A tyrosine on a target helix is the landmark of this site, with a run of alanines beside it and a pair of loop aspartates nearby. The target is a cupin domain-containing protein from Nakamurella, possibly a single domain of it, and the binder is a helical minibinder of 74 residues. All structures and binding effects described here come from computation, not from measurement.

Target sequence: MGRRKCPPGAPGSPCRCPQRHGADRVIDGGFTDGPYALAAALGLEPLPGEGGLYRRTFVGVNCSAIFFMVIGDDFSALHRLPASELYVYQAGAPLDLLLIDNDGPRVLVLGPDPSVGHHLQIEVPPHCWQGSSSLGEWTLVTTVVSPEFKWEMLELGDRKKMIGAYPEAAARITELTRV

Starting binder: MSEEEKQIEMYAEIYDKIKKGEKVSQEEIEKYGFKSKKTVESYLEFYIAKEELSGKKNEKKEELKRMLKRLKEQ

Structure prediction before any mutation:
């Protein structure tokens, strides 16, 4: 692990030391800092169709779990499952989550600070449309699907059909679908 | 073909174009399932980071870096 050192006597130059670590840090040995290094260290892979990066971390009797990460302008495309999905905030910027059911569209924010209206956990019921994007540079979550996720469960939302059904959310649906 | 299988095949097509030095338009990027050129750059950065974690020198990492440079220069 490498450290950035303060030049002696340089005006305005911050000391590189543990007490100066804020948003910027150098890793000795040539490893990349930031979300790509984190994603690689977690063993993530692209999630086909939906988007984002993921790895299945657990398969139990009644559920399965993944790490899920979005970086930059990538996003989780609107989709629905015949299963419940629990989102659990892990790290990074908050996640803007669009949910659409028979009562119409609503937005929840998964994030670290309940005092400003963030949710640390969000449950998405079966058959509820869900799509999301980061409110910053990246977001990492855990999700748990019950029963165990199978690829046949995943139904991606069609942009035209969804805008037709939920015109009040047309702009966000456009942002959270692929053509 | 499932949407998953279709997406995997389309990812390979866009990366092959970038390896050959071909220009990729915004319309092609969206056809391949990416939102923008920056999205493709992000995935290349991710693959580079994966190769760096292996700790092995290999031509794949250098190829990915060349691809990223080509894409950024478009």
């Amino acid at each position: 692990m490498g450290r950035r050192k303060c030049p002696p006597g340089a005006p305005g130059s911050p000391c590189r030391c543990p007490q100066r670590h804020g948003a910027d840090r150098v890793i000795d040995g040539g490893f990349t800092d930031g979300p790509y290094a984190l994603a690689a260290a977690l063993g993530l892979e692209p999630l086909p169709g939906e988007g984002g990066l993921y790895r299945r971390t657990f398969v139990g009797v009644n559920c399965s779990a993944i790490f899920f990460m979005v970086i930059g302008d990538d996003f989780s495309a609107l989709h629905r499952l015949p299963a419940s999905e629990l989102y659990v905030y892990q790290a990074g910027a908050p996640l803007d989550l669009l949910l659409i059911d028979n009562d119409g569209p609503r937005v929840l924010v998964l994030g670290p600070d309940p005092s400003v209206g963030h949710h640390l956990q969000i449950e998405v019921p079966p058959h509820c449309w869900q799509g999301s994007s980061s409110l910053g540079e990246w977001t990492l979550v855990t999700t748990v699907v019950s029963p165990e996720f199978k690829w046949e469960m995943l139904e991606l939302g069609d942009r035209k059909k969804m805008i037709g059904a939920y015109p009040e959310a047309a702009a966000r649906i456009t942002e959270l679908t692929r053509v | 073909m499932s949407e998953e299988e279709k997406q995997i095949e389309m990812y390979a097509e866009i990366y092959d174009k970038i390896k050959k030095g071909e220009k990729v338009s915004q319309e092609e990027i969206e056809k391949y399932g990416f939102k923008s050129k920056k999205t493709v750059e992000s995935y290349l950065e991710f693959y580079i980071a994966k190769e760096e974690l292996s700790g092995k020198k290999n031509e794949k990492k250098e190829e990915l870096k060349r691809m990223l440079k080509r894409l950024k220069e478009q």

In the starting model, the binder's helix 3 lies against the target's Y36, the alanines and the strand residues beyond them. The loop leading into helix 3 meets target D73, F75 and R178, while helix 1 reaches toward target P48 and W151. Each variant changes one binder residue and is compared with the template, the best design up to that point.

## Variant 1: I8V

I8, in helix 1, has no lasting contact with the target, and valine shortens it by one carbon. The ranking is essentially unchanged, so the template stays. V8 makes no regular contact either, which probably leaves the interface indifferent to this small trim.

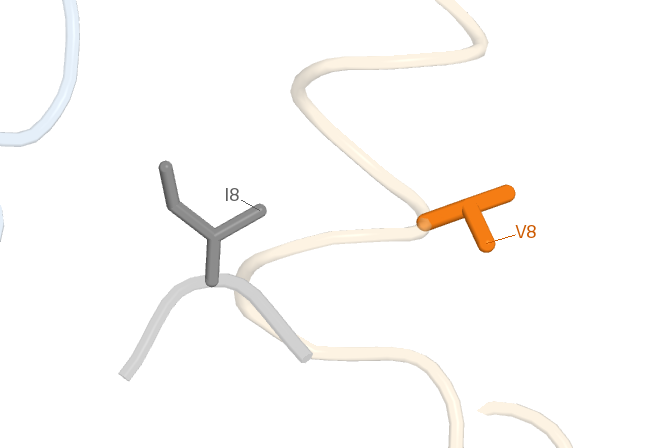
I8V with the old binder laid onto the new pose, old side chain in gray and new in orange; target residues, blue in these close-ups, are too distant to be drawn here. Only one of the repeated predictions is pictured each time, with dashes for its possible hydrogen bonds; a bond that most other predictions lack is treated as absent in the text.

## Variant 2: E45K

The binder's E45, in helix 3, rests against target Y36, and this change reverses its charge. The variant ranks higher and becomes the template. K45 still lies against Y36, and binder Q7 gains a hydrogen bond to the backbone of target G49. Lysine's long aliphatic stem can cover an aromatic ring, and its positive charge may suit a site that carries several acidic residues.

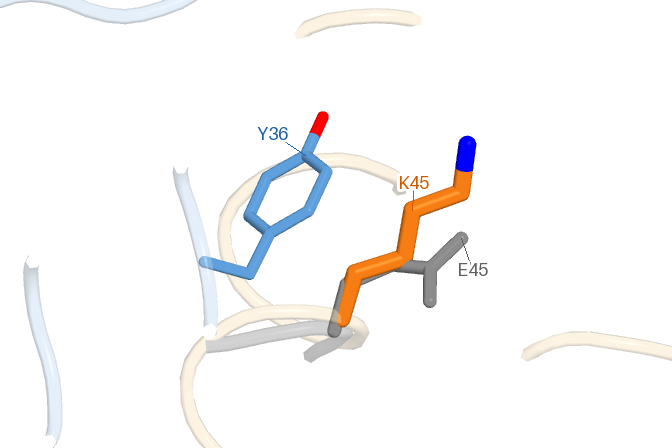
E45K beside target Y36.

## Variant 3: E4P

E4, near the start of helix 1, leans on target P48. With proline in its place the predicted effect is neutral, and the change is not kept. P4 has no persistent target contact, while binder K65 picks up one with target F31. Helices often tolerate proline in their first turn, and the lost contact may be minor or offset by the new one.

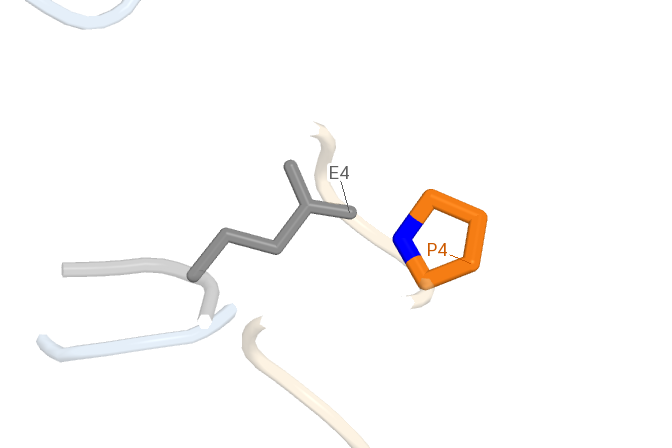
E4P with the old binder laid onto the new pose and no target residue near enough to draw.

## Variant 4: E4V

The same glutamate, which touches target P48, now becomes a small branched hydrophobe. By the score the two designs are level, and E4 stays. V4 keeps the P48 contact, binder I8 joins it there, and binder Q7 moves from P48 to target G49. These look like roughly equivalent ways of covering the same loop.

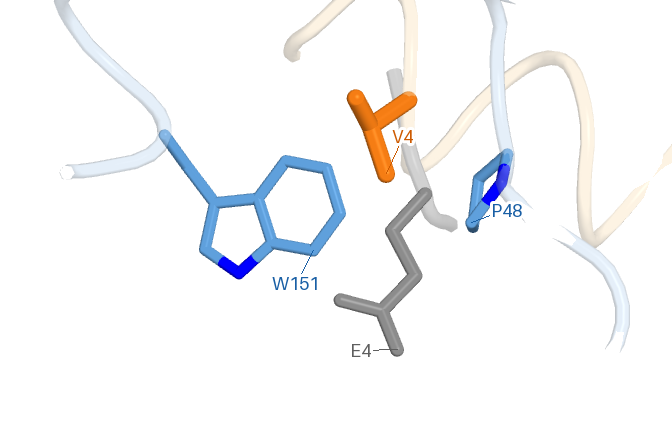
E4V with target P48 and W151.

## Variant 5: G33P

G33, in the loop before helix 3, forms a hydrogen bond to target R178 through its backbone. Proline here brings a large predicted loss and is rejected. The variant cannot be placed reliably on the target, so its contacts are unknown. Glycine allows backbone angles that proline's ring forbids, and the loop may need that freedom to present itself and the following helix.

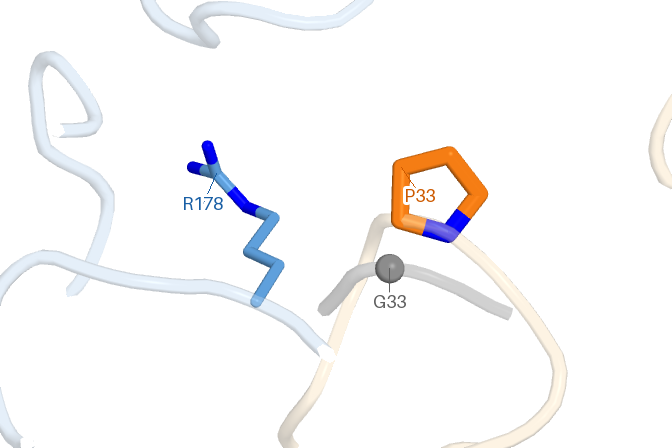
G33P with target R178.

## Variant 6: F46R

The binder's F46, in helix 3, sits among target A39, A40, L44 and L53. The arginine variant ranks far lower, and the template is unchanged. No trustworthy model of the complex emerges. The likely cause is that a charged, flexible side chain replaces an aromatic ring in a nonpolar hollow, where the charge would be costly to bury.

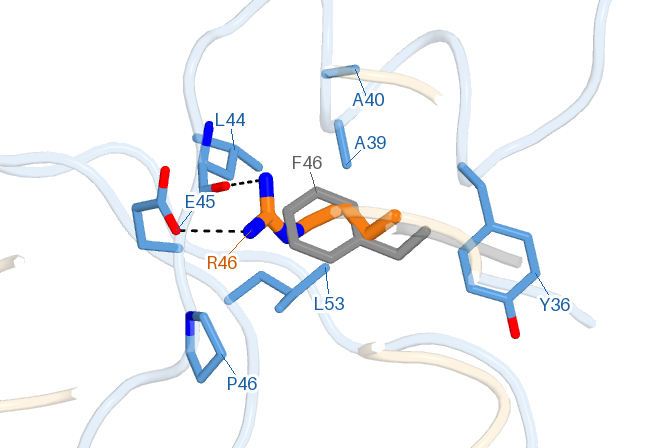
F46R amid target Y36, A39, A40, L44, E45, P46 and L53.

## Variant 7: Y11R

Y11, in helix 1, touches target P46 in the template. The predicted effect of arginine is positive, and R11 is carried forward. It no longer touches P46 and lies near target R178, where the two positive charges should repel. Meanwhile, binder I8 replaces Q7 against target P48. These contacts do not explain the gain, although a small resettling of helix 1 may contribute.

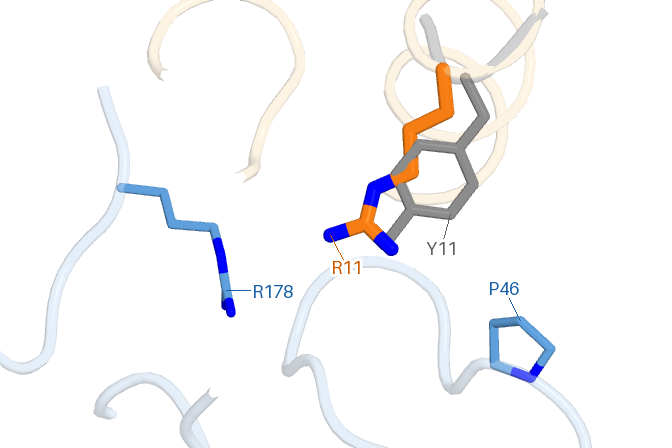
Y11R with target P46 and R178.

## Variant 8: E4D

In the current template, E4 contacts target P48 and L154. Aspartate keeps the charge on a shorter side chain, gives neither a predicted gain nor a loss, and is not adopted. D4 retains P48 but does not reach L154, suggesting that this extra contact contributes little.

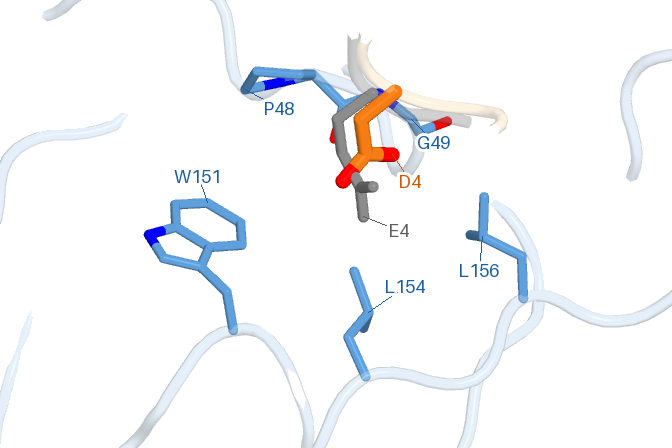
E4D with target P48, G49, W151, L154 and L156.

## Variant 9: E13K

E13 belongs to helix 1 and has no regular partner on the target. The lysine variant is superior by the score and takes over as the template. K13 also stays out of contact, so no direct interaction accounts for the result. Longer-range electrostatics or an effect on the binder's own helix is possible.

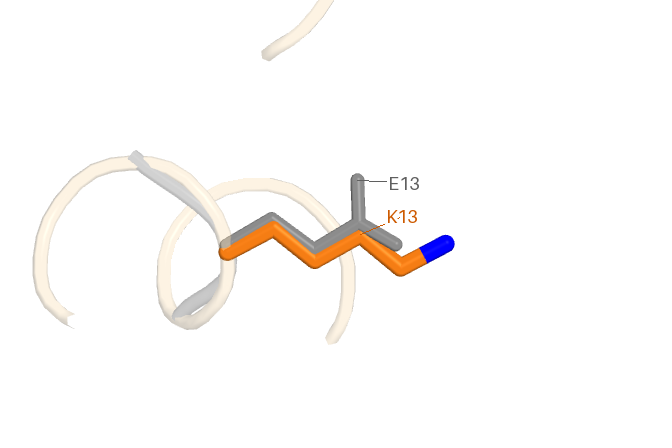
E13K, with no target residue within drawing range.

## Variant 10: S36K

The binder's S36, in the loop just before helix 3, hydrogen bonds to target D73. Lysine here ranks lower, so serine remains. K36 does lie along D73 and forms a salt bridge with it, but this evidently fails to make up for the loss of serine. A short hydroxyl side chain may hold the aspartate more precisely, and may also help cap the start of the helix.

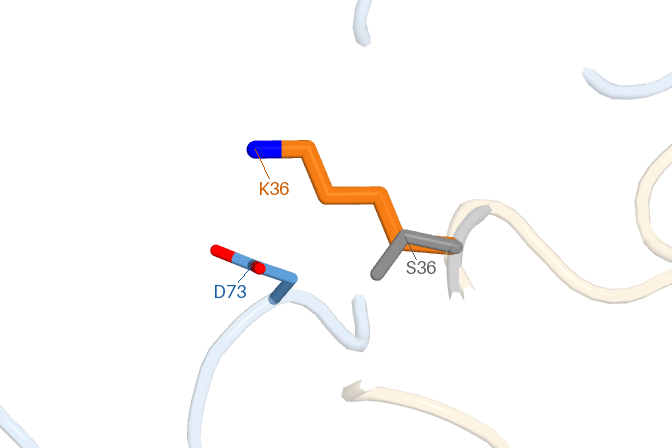
S36K and target D73, with the old binder laid onto the new pose.

## Variant 11: E4K

This change reverses the charge of E4, which rests on target P48. The variant ties with the template and is set aside. K4 touches P48 just as glutamate does. With proline, valine, aspartate and lysine all making no clear difference, position 4 appears to care little about charge or shape in these templates.

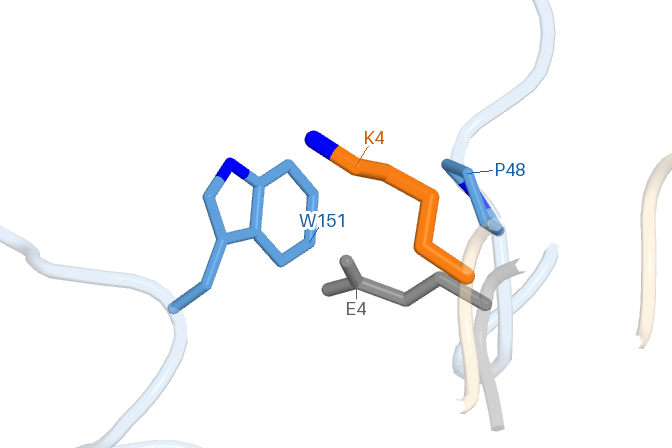
E4K with target P48 and W151.

## Variant 12: K35Q

K35, in the loop before helix 3, lies across target D73 and F75. Replacing it with glutamine has a negative predicted effect, and the template keeps lysine. Q35 maintains the F75 contact and forms hydrogen bonds to the target's D73 backbone and R178, but binder T39 loses touch with target D74. A positive charge beside these aspartates, or the fit it supports, is probably worth more than the new hydrogen bonds.

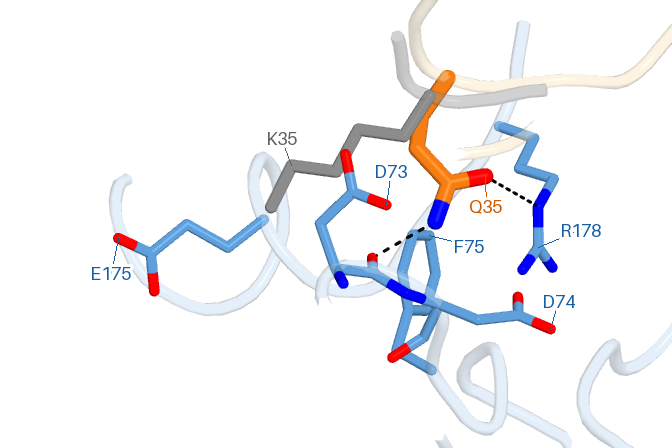
K35Q with target D73, D74, F75, E175 and R178.

## Variant 13: K50S

K50, in helix 3, contacts target A40 and forms a salt bridge with target E45. Cutting it back to serine leaves the ranking about where it was, and the change is dropped. S50 only grazes A40 and has no salt bridge. That ion pair seems to add little, perhaps because water competes for both charges.

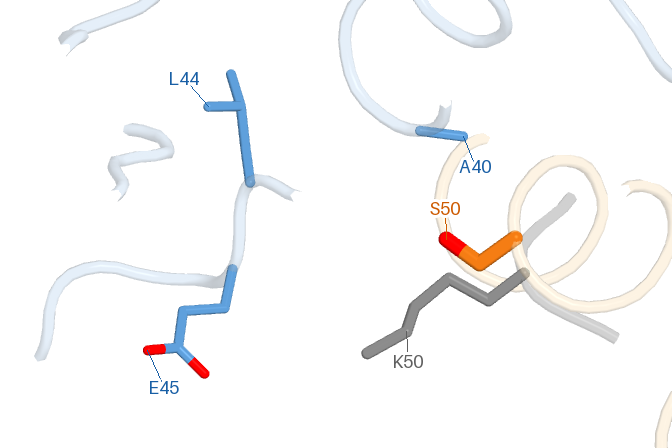
K50S with target A40, L44 and E45.

## Variant 14: E3F

E3, near the tip of helix 1, touches target G49 and L156 in the starting model but has no consistent contact in the current template. Phenylalanine yields a predicted gain, making this variant the template. F3 settles against target G49, W151, L154 and L156. Binder E4 gains a hydrogen bond to W151, while binder Q7 loses its bond to the G49 backbone. The ring probably helps by covering a hydrophobic patch that is a poor match for glutamate.

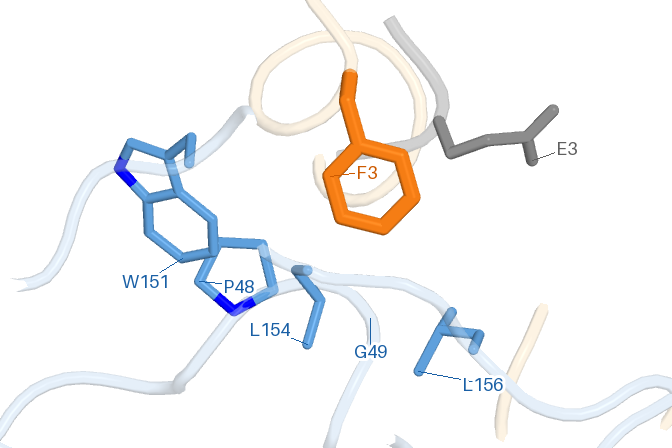
E3F with target P48, G49, W151, L154 and L156.

## Variant 15: S42K

S42, in helix 3, fits against target Y36 and hydrogen bonds to it. The lysine variant is markedly inferior by the score and is discarded. Its position on the target is too uncertain for contacts to be read. Lysine cannot reproduce serine's short hydrogen bond, and it probably needs more room than this spot beside the tyrosine offers.

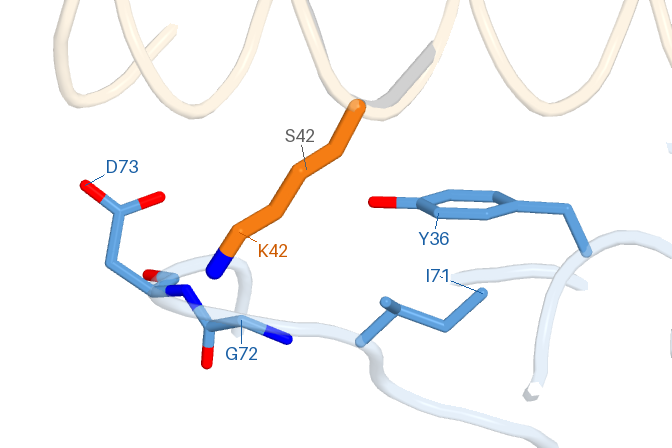
S42K with target Y36, I71, G72 and D73, the variant laid onto the earlier design's pose.

## Variant 16: K38R

K38, in helix 3, just brushes target D73. Arginine has no appreciable predicted effect, so the template stands. R38 makes fuller contact with target G72 and D73, and the binder sits somewhat differently on the target. The added contact may be balanced by that repositioning.

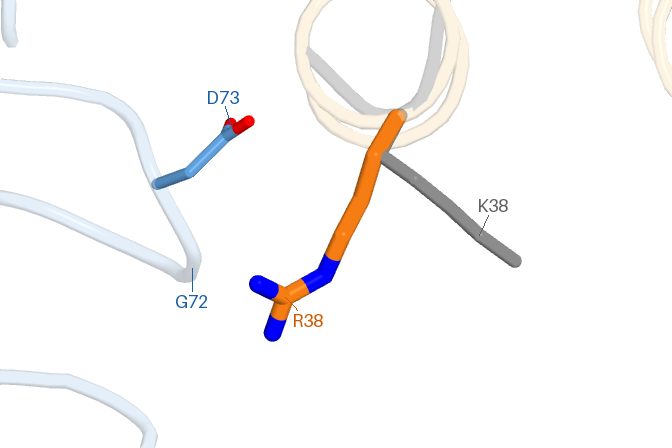
K38R with target G72 and D73.

## The resulting design

The best design overall is variant 14, which combines E3F, Y11R, E13K and E45K. It ranks far higher than the starting binder, and its interface is predicted with confidence.

Final binder: MSFEEKQIEMRAKIYDKIKKGEKVSQEEIEKYGFKSKKTVESYLKFYIAKEELSGKKNEKKEELKRMLKRLKEQ

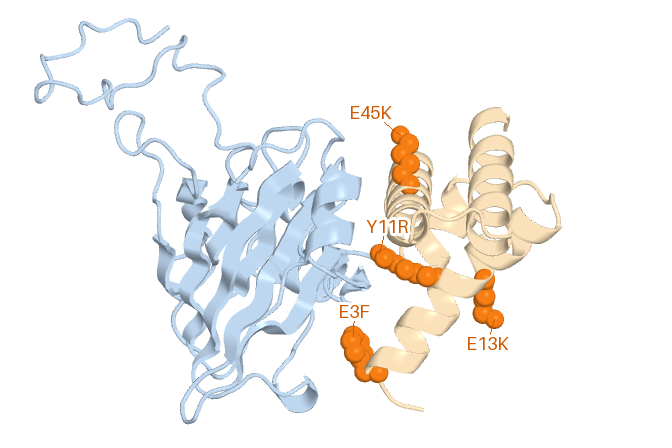
The final complex, with the target in pale blue, the binder in pale orange and the side chains that differ from the start as orange spheres.

## What the target wants

The predictions favor an interface built on helix 3 and the loop before it. They support an aromatic ring at binder position 46, in the hollow lined by target A39, L44 and L53, and a small hydrogen-bonding residue at binder position 42, against target Y36. Long, charged replacements at either position cause large predicted losses, as does proline in place of binder G33.

At target D73, the preferred arrangement is lysine at binder position 35 and serine at 36. Binder T39 and Y43 also hydrogen bond to target D73 and D74 respectively, though neither is tested. A new salt bridge or extra hydrogen bonds in this region do not guarantee a predicted gain.

Helix 1 benefits from an aromatic residue at binder position 3, covering target W151, L154 and L156. Positive residues are favored at binder positions 11, 13 and 45, but only K45 has a clear packing partner, and positive charge brings no predicted benefit at position 4. Binder positions 4, 8, 38 and 50 tolerate the changes tried and look like the places with most freedom. The things to avoid are charge in the nonpolar hollow, bulk at binder positions 36 and 42, loss of the lysine at 35, and a stiffened backbone at 33.